# Mutating a helical minibinder against the NAD/NADP transhydrogenase alpha subunit

This site on the NAD/NADP transhydrogenase alpha subunit posed a mixed chemical problem. Aromatic rings lay at either end, with serines, a cysteine and charged groups between and beside them. A binder had to cover nonpolar surface while compensating any polar groups it cut off from water.

Target sequence: MPAVNFKLRWPDGQEMSGYSPSTIIYEHLCAGSSYALEDFILRAENALNAASERVKDVKGFYCSSAMDTLSALRYHARGFEGGQVQILDMQTAHAGQVNSGWSSF

Starting minibinder, 79 residues: HINLRKFFSRSELKRMRRILFRIYQRQMQFLTSLEEKVMDLAAENPDKKKKYEALYNFIYNQKRLLFRHYTRIDDKLAQ

In silico complex, binder last:
């Protein structure tokens, strides 16, 4: 089942990476688009809840990675009263491949 | 109740928060890769499903603890 790695920019310019275990997120977010903070969170909630349900339907387990991403997004969003969130990039990953999470940086 | 601004500038605390998040994200990605391997093993070995479900739950609990520790530290740095 293909997954999606995405990158966003918060209203203060800080960047953050996220992970969706399903390509359903493409139905909710577009690379290059900006969203009002509240709209972004609603879109992310819908996308990641749907991704979690999709994995459950396919693999028989809830994939906690969607909920981990959502928890991190909600936590960081609390630091802002408003503003725009920009989706900088979205890249599909191959099914069954999981990055070890290390970059050379 | 420690006020970290007495010891560190705003820019130093902001840098610490970025480093902390990067570390958290790497650890979470690692645990997620293990979780996904376990889910694949469970699907491939239905006769061992209970064993792999127990391992999945252990990893899941570690991910939840990691997030709680991350937010506790980050809250201190955000003051």
């Amino acid at each position: 089942m293909p997954a999606v790695n995405f990158k966003l920019r918060w209203p203060d310019g800080q960047e953050m990476s996220g992970y969706s275990p399903s390509t359903i997120i493409y139905e909710h977010l577009c690379a290059g688009s900006s969203y009002a903070l509240e709209d972004f969170i609603l879109r992310a909630e819908n996308a990641l809840n749907a991704a979690s349900e999709r994995v459950k339907d396919v693999k028989g387990f809830y994939c906690s990675s969607a909920m981990d991403t959502l928890s991190a997004l909600r936590y960081h969003a609390r630091g802002f009263e408003g503003g725009q969130v920009q989706i900088l990039d979205m890249q599909t990953a191959h099914a069954g491949q999981v990055n070890s999470g290390w970059s050379s940086f | 109740h420690i006020n970290l601004r007495k010891f560190f500038s705003r820019s130093e605390l902001k840098r610490m928060r970025r480093i902390l998040f990067r570390i958290y994200q790497r650890q979470m990605q690692f645990l997620t890769s293990l979780e996904e391997k376990v889910m694949d093993l469970a699907a491939e070995n239905p006769d061992k499903k209970k064993k792999y479900e127990a391992l999945y739950n252990f990893i899941y609990n570690q991910k939840r603890l990691l997030f709680r520790h991350y937010t506790r530290i980050d809250d201190k740095l955000a003051q």

Nothing was measured at the bench; all structures and outcomes here were computed predictions.

The binder met the target with two helices. Helix 1 ran from the strand containing target M16 and S17 to the loop containing target F61 and C63. Helix 2 returned past target S64 and D68 to target Y75. Below, target residues are always marked as such, and all others belong to the binder. Each variant was made from the current lead, the best design up to that point, and compared with it.

## R18K+Q25I+E36P+T71V

On helix 1, R18 grazed target Q14, Q25 lay against target S17 and hydrogen-bonded to its backbone, and E36 hydrogen-bonded to target Y19. On helix 2, T71 rested on target Y75. For the binder in complex with the target, this was predicted to be a strongly affinity-reducing change, and the starting design was kept.

No reliable pose emerged. Proline lacks the amide hydrogen needed within a helix, making E36P a plausible culprit, although Q25I also removed a side chain capable of hydrogen bonding.

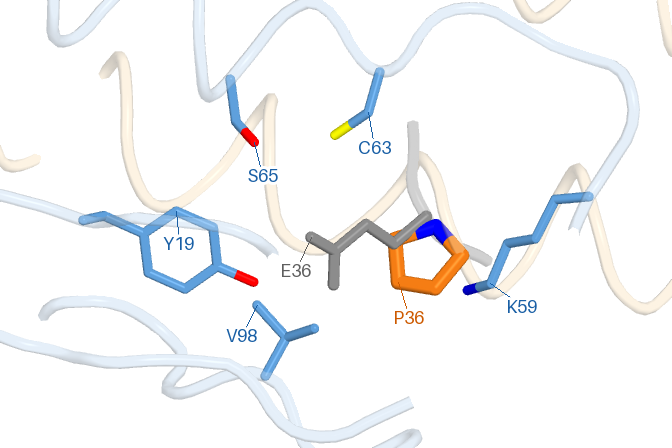
E36P laid onto the earlier pose near target Y19, K59 and C63, with the old side chain gray, the new one orange and target residues blue. Only one of the repeated predictions is pictured each time, with dashes for its possible hydrogen bonds; the text goes by what most predictions agree on, which may be fewer bonds.

## F21L+S33N

On helix 1, F21 sat against target M16 and H76, while S33 only brushed target V98. For this variant, we'd expect binding to be stronger than the starting design's, and it became the current lead.

L21 kept the contact with target M16 but not target H76, and N33 remained peripheral. A smaller hydrophobic side chain may have fitted better beside the strand, though neither mutation was tested alone.

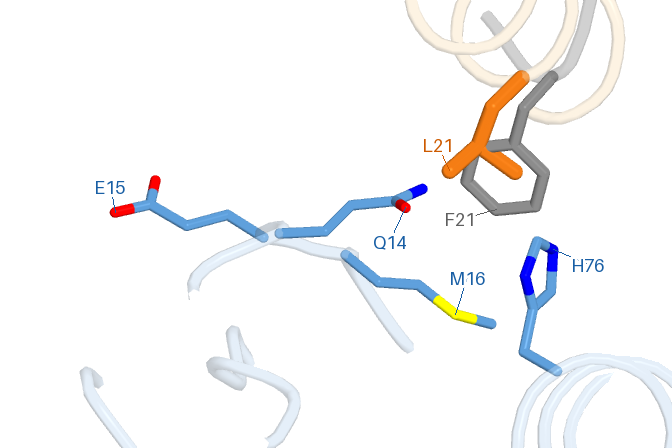
F21L beside target Q14, M16 and H76.

## R26L+E53W+K63A+T71F

R26 on helix 1 contacted target W102. On helix 2, E53 leaned on target F61, K63 hydrogen-bonded to target S64 and formed a salt bridge with target D68, and T71 met target Y75 through packing and a backbone hydrogen bond. Predicted binding strength seemed far lower than for the current lead, so the variant was dropped.

The binder adopted a different pose. L26 had no lasting contact, W53 stayed on target F61, A63 met target M67, and F71 reached target R74 and R78. Losing the lysine's polar bonds or adding bulky rings could have driven the shift.

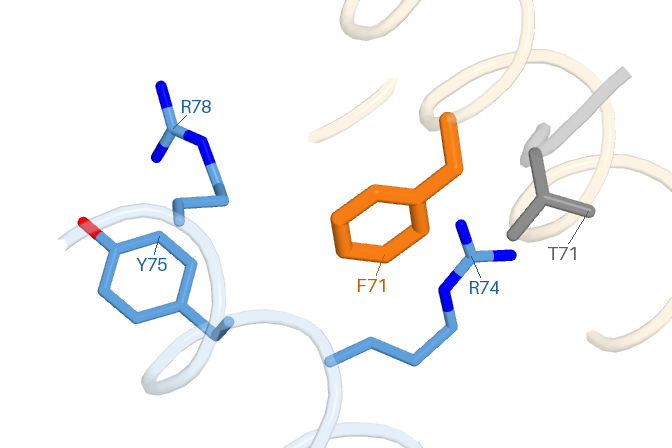
T71F near target R74, Y75 and R78, with the old binder laid onto the new pose.

## L55M+Y56K

On helix 2, L55 had no consistent partner, whereas Y56 lay against target F61 and hydrogen-bonded to the backbone of target Y62. When this pair was examined, modelled binding was greatly diminished, and neither mutation was kept.

The binder could not be placed with confidence. Y56K seemed the likelier cause, since it put a charge where a ring had covered a nonpolar target side chain.

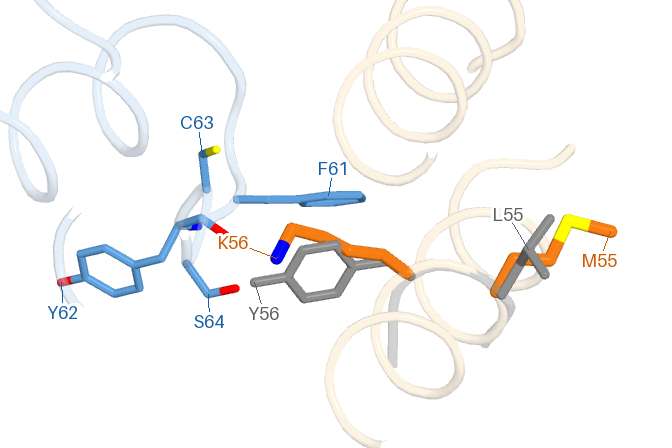
L55M+Y56K laid onto the earlier pose, near target F61, Y62, C63 and S64.

## T32N

T32, on helix 1, nestled against target S65. In the complex, T32N was computed to be a strongly affinity-reducing change, and the current lead stood.

N32 still touched target S65, and L21 gained contact with target H76, so the contacts did not explain the loss. Perhaps this spot suited threonine's compact shape and methyl group better than a polar amide that is costly to bury.

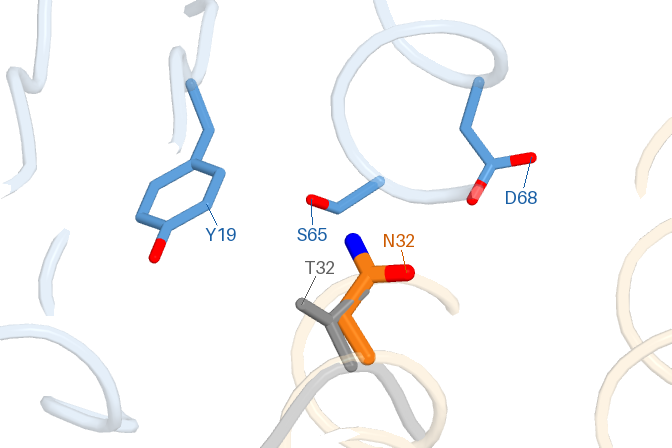
T32N with target Y19, S65 and D68.

## R26M+Q29I+M39I+T71W

On helix 1, R26 touched target W102, Q29 skimmed target Y19, and M39 lay across target K59, F61 and C63. T71 on helix 2 had its packing and backbone hydrogen bond with target Y75. For this variant, we'd expect binding to be much weaker than the current lead's, and it was set aside.

M26 only grazed target W102, I29 met target V98, N99 and S100, and I39 kept methionine's partners. W71 stayed on target Y75 without the hydrogen bond. New contacts elsewhere, including T32 with target V98, did not compensate. Both variants with a large ring at 71 had fared badly, suggesting a poor fit, but both carried other mutations.

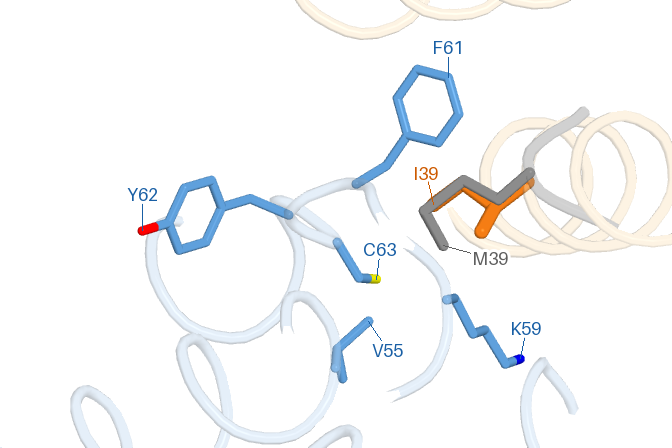
M39I among target V55, K59, F61 and C63.

## S11A+K14S+E36M+M39I

All four positions lay on helix 1. In the current lead, S11 and K14 had no persistent target contact, E36 hydrogen-bonded to target Y19, and M39 covered target K59, F61 and C63. Predicted binding strength seemed higher, and this variant became the current lead.

A11 and S14 stayed off the interface. M36 exchanged the hydrogen bond for packing against target K59 and C63, while I39 retained target K59 and F61. E35 gained packing with target C63, and K63 with target D68. Methionine plausibly suited the cysteine and the lysine's hydrocarbon stem better than a carboxylate did, although its contribution was not isolated. M39I had now appeared in both a loss and a gain, showing how little a group's outcome says about one member.

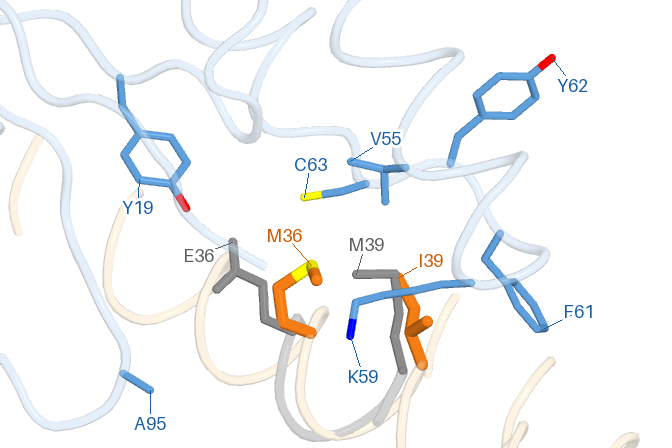
E36M+M39I with target Y19, K59, F61 and C63.

## E53S

E53, on helix 2, bordered target F61. When E53S was examined, predicted binding was essentially unaffected, and glutamate was retained.

S53 still touched target F61, and Y56 added packing against target Y62. Neither the length nor the charge of glutamate appeared necessary here.

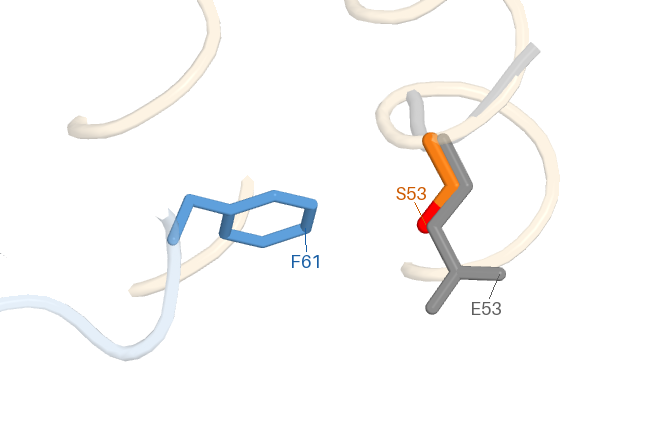
E53S beside target F61.

## F67Q+D74V

On helix 2, F67 covered target S71 and A72, and D74 both touched and hydrogen-bonded to target Y75. For the complex, this was modelled as a strongly affinity-reducing change, and it was not carried forward.

Q67 scarcely reached target S71, and V74 touched target Y75 without a hydrogen bond. M36 lost its packing with target K59, as did K63 with target D68, despite gains at R18 and L21. Small residues on a target helix leave room for a broad ring, so losing phenylalanine may have left a gap, with the missing hydrogen bond a possible further cost.

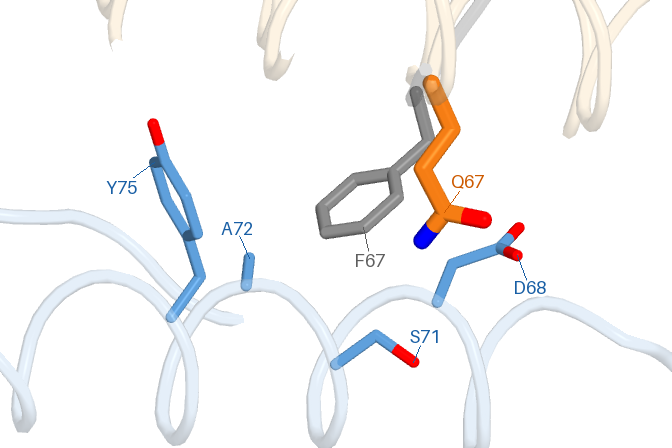
F67Q facing target D68, S71, A72 and Y75.

## R17I+R22S+R26K+M36F

Along helix 1, R17 and R22 made glancing contact with target H76 and W102, respectively. R26 now lay against target S103, and M36 against target K59 and C63. For this variant, we'd expect binding to be far weaker than the current lead's, and it was discarded.

No dependable pose was found. A rigid ring may not have fitted where flexible methionine did, or the loss of positive charge at 17 and 22 may have mattered.

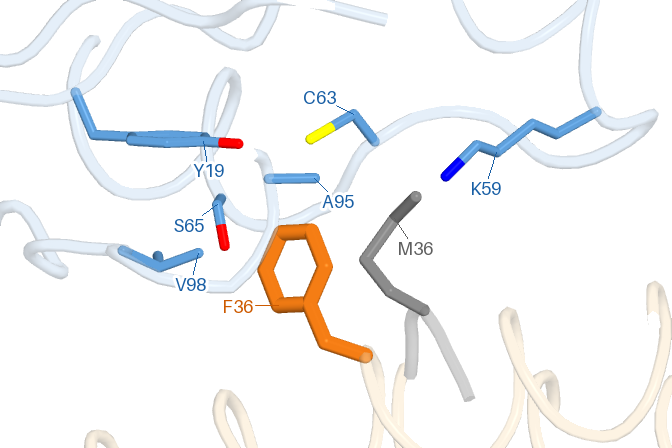
M36F near target Y19, K59, C63 and S65.

## Y56R+Y60D+K63E+D75N

On helix 2, Y56 engaged target F61 and the backbone of target Y62, and Y60 rested on target S64. K63 bonded to target S64 and D68, and D75 hydrogen-bonded to target Y75. Computed binding strength seemed far lower than for the current lead, which stayed in place.

The arrangement of the complex was uncertain. In the earlier pose, Y60D and K63E would have brought carboxylates near target D68, probably replacing a salt bridge with repulsion.

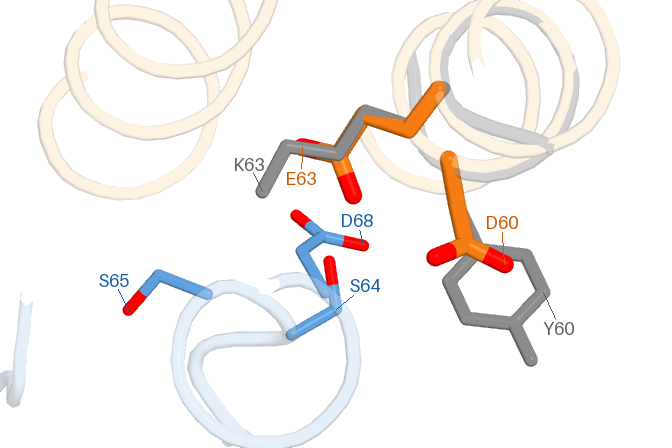
Y60D+K63E laid onto the earlier pose, near target S64, S65 and D68.

## E35D+D74E

E35 on helix 1 lay against target C63 and S64, hydrogen-bonding to both the backbone and side chain of that serine. D74 on helix 2 touched and hydrogen-bonded to target Y75. When these mutations were examined, predicted binding was sharply diminished, and both were dropped.

D35 kept only the bond to the serine's side chain, and E74 kept only its packing. M36 lost target K59 and C63, and R64 lost a salt bridge with target D68, although Y56 gained hydrogen bonds to target S64. Since charge was unchanged, side-chain reach probably mattered at one or both positions.

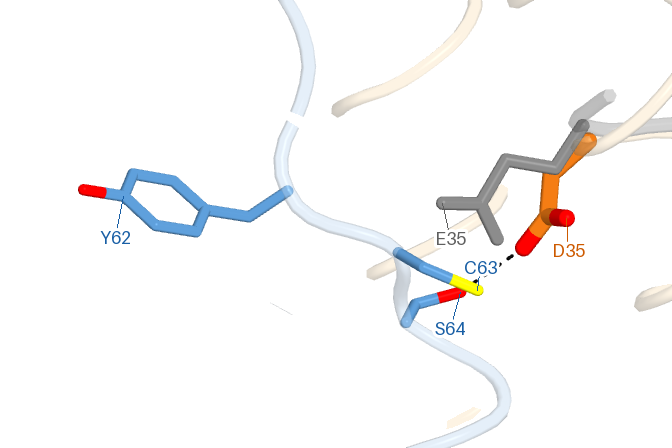
E35D beside target Y62, C63 and S64.

## M28R+E35Q+M36L+R64K

On helix 1, M28 contacted target D68, E35 engaged target C63 and S64, and M36 touched target K59 and C63. R64 on helix 2 formed a salt bridge with target D68. In the complex, this was predicted to be a strongly affinity-reducing change, so the current lead was retained.

R28 instead bonded to the backbone of target S17, Q35 kept only a side-chain bond to target S64, L36 just brushed target Y19, and K64 had no stable partner. T32 lost target S65, and D40 lost its salt bridge with target K59. Both replacements for E35 had forfeited the backbone hydrogen bond, suggesting that it mattered, though neither was tested alone.

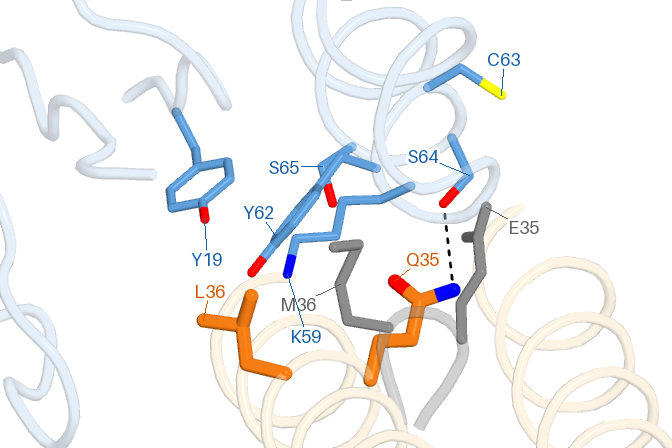
E35Q+M36L near target Y19, K59, C63 and S64.

## R17E

R17, on helix 1, made only marginal contact with target H76. For the R17E variant, we'd expect binding to be much weaker than the current lead's, and arginine stayed.

No trustworthy pose remained, which so slight a contact could not explain. Longer-range electrostatics or an effect on the binder's own helix might have been responsible. Either would also fit the poor result of the variant containing R17I.

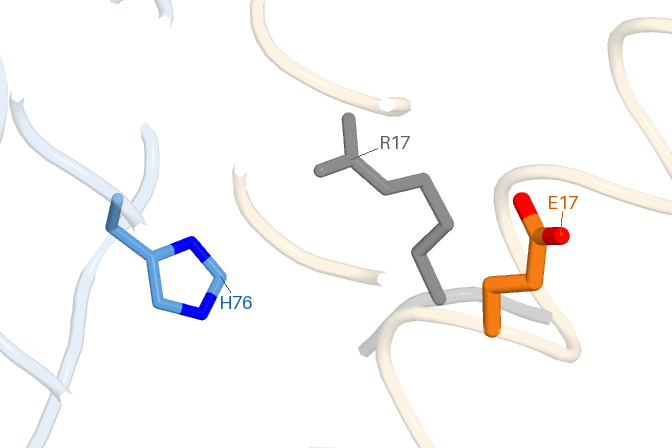
R17E laid onto the earlier pose, near target H76.

## R26M

R26, on helix 1, rested against target S103. Predicted binding strength for R26M seemed about level with the current lead, and the mutation was not adopted.

M26 lay against target W102 and F105, and R22 also reached target F105. Extra nonpolar contact with the target's tail apparently offered little. The result also suggested that R26M had not driven the earlier loss in R26M+Q29I+M39I+T71W.

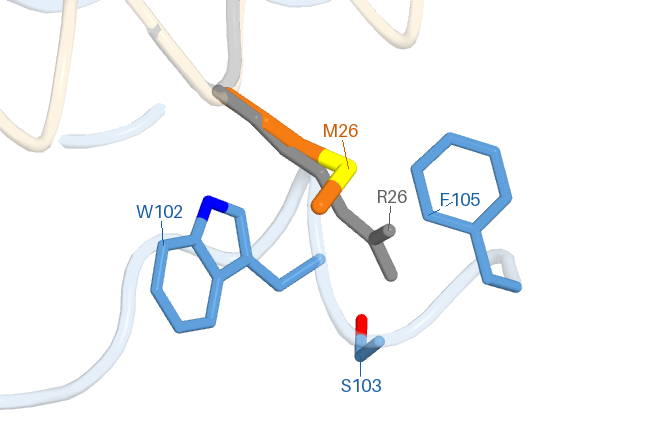
R26M with target W102, S103 and F105.

## R18Q

R18, on helix 1, had no sustained target contact in the current lead. When R18Q was examined, modelled binding was practically unaffected, and the current lead was unchanged.

Q18 grazed target Q14, and Q29 gained contact with target V98. This peripheral position did not seem to need its positive charge.

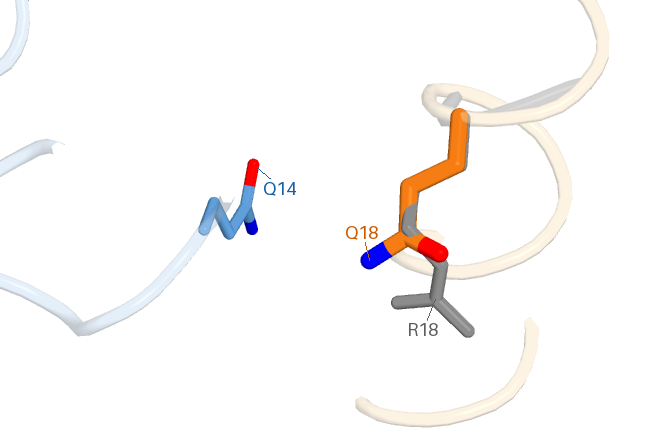
R18Q near target Q14.

## Y56L

Y56, on helix 2, lay against target F61 and hydrogen-bonded to the backbone of target Y62. For the binder in complex with the target, Y56L was predicted to be an affinity-enhancing change, and it became the current lead.

L56 kept the contact with target F61, while both the hydrogen bond and the salt bridge from R64 to target D68 disappeared. Nonpolar packing therefore seemed to be this position's main job, and leucine may have supplied it without a hydroxyl to accommodate. That reading also fitted the poor results of the variants containing Y56K and Y56R.

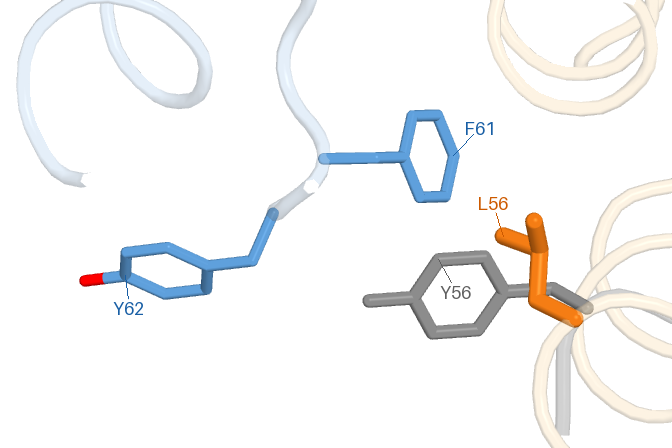
Y56L beside target F61 and Y62.

## S11A+K14S+F21L+S33N+E36M+M39I+Y56L

The best design overall carried these seven mutations. It was predicted to bind far better than the starting design, with a confidently modelled interface.

Final sequence: HINLRKFFSRAELSRMRRILLRIYQRQMQFLTNLEMKVIDLAAENPDKKKKYEALLNFIYNQKRLLFRHYTRIDDKLAQ

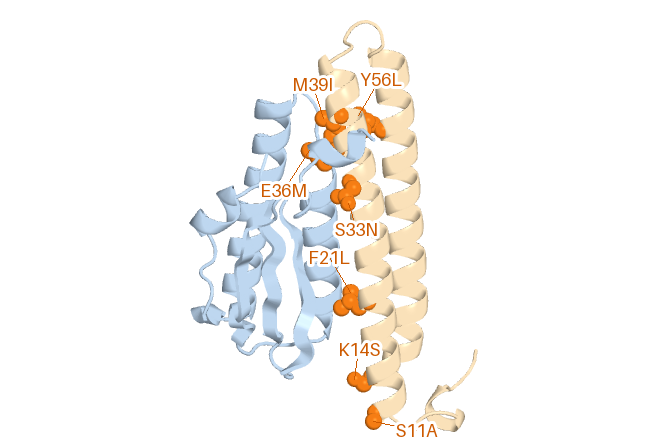
The whole final complex, with the target pale blue, the binder pale orange and the mutated side chains as orange spheres.

## What this target wants from a binder

Around target K59, F61 and C63, the predictions favored aliphatic side chains: M36, I39 and L56, with only L56 tested alone. Leucine at 21, against target M16, was also part of a favored pair.

In the middle, they favored threonine at 32 against target S65, glutamate at 35 reaching the backbone of target S64, and lysine at 63 linking target S64 and D68. Further along, the favored designs kept a ring at 67 over target S71, with T71, D74 and D75 hydrogen-bonding to target Y75. Apart from T32, these preferences rested on combined mutations.

The predictions argued against asparagine at 32 and glutamate at 17. Less directly, they disfavored proline within helix 1, charge at 56, acids near target D68, large rings at 71, and altered acid lengths at 35 and 74. R18Q, R26M and E53S were tolerated but brought no predicted gain.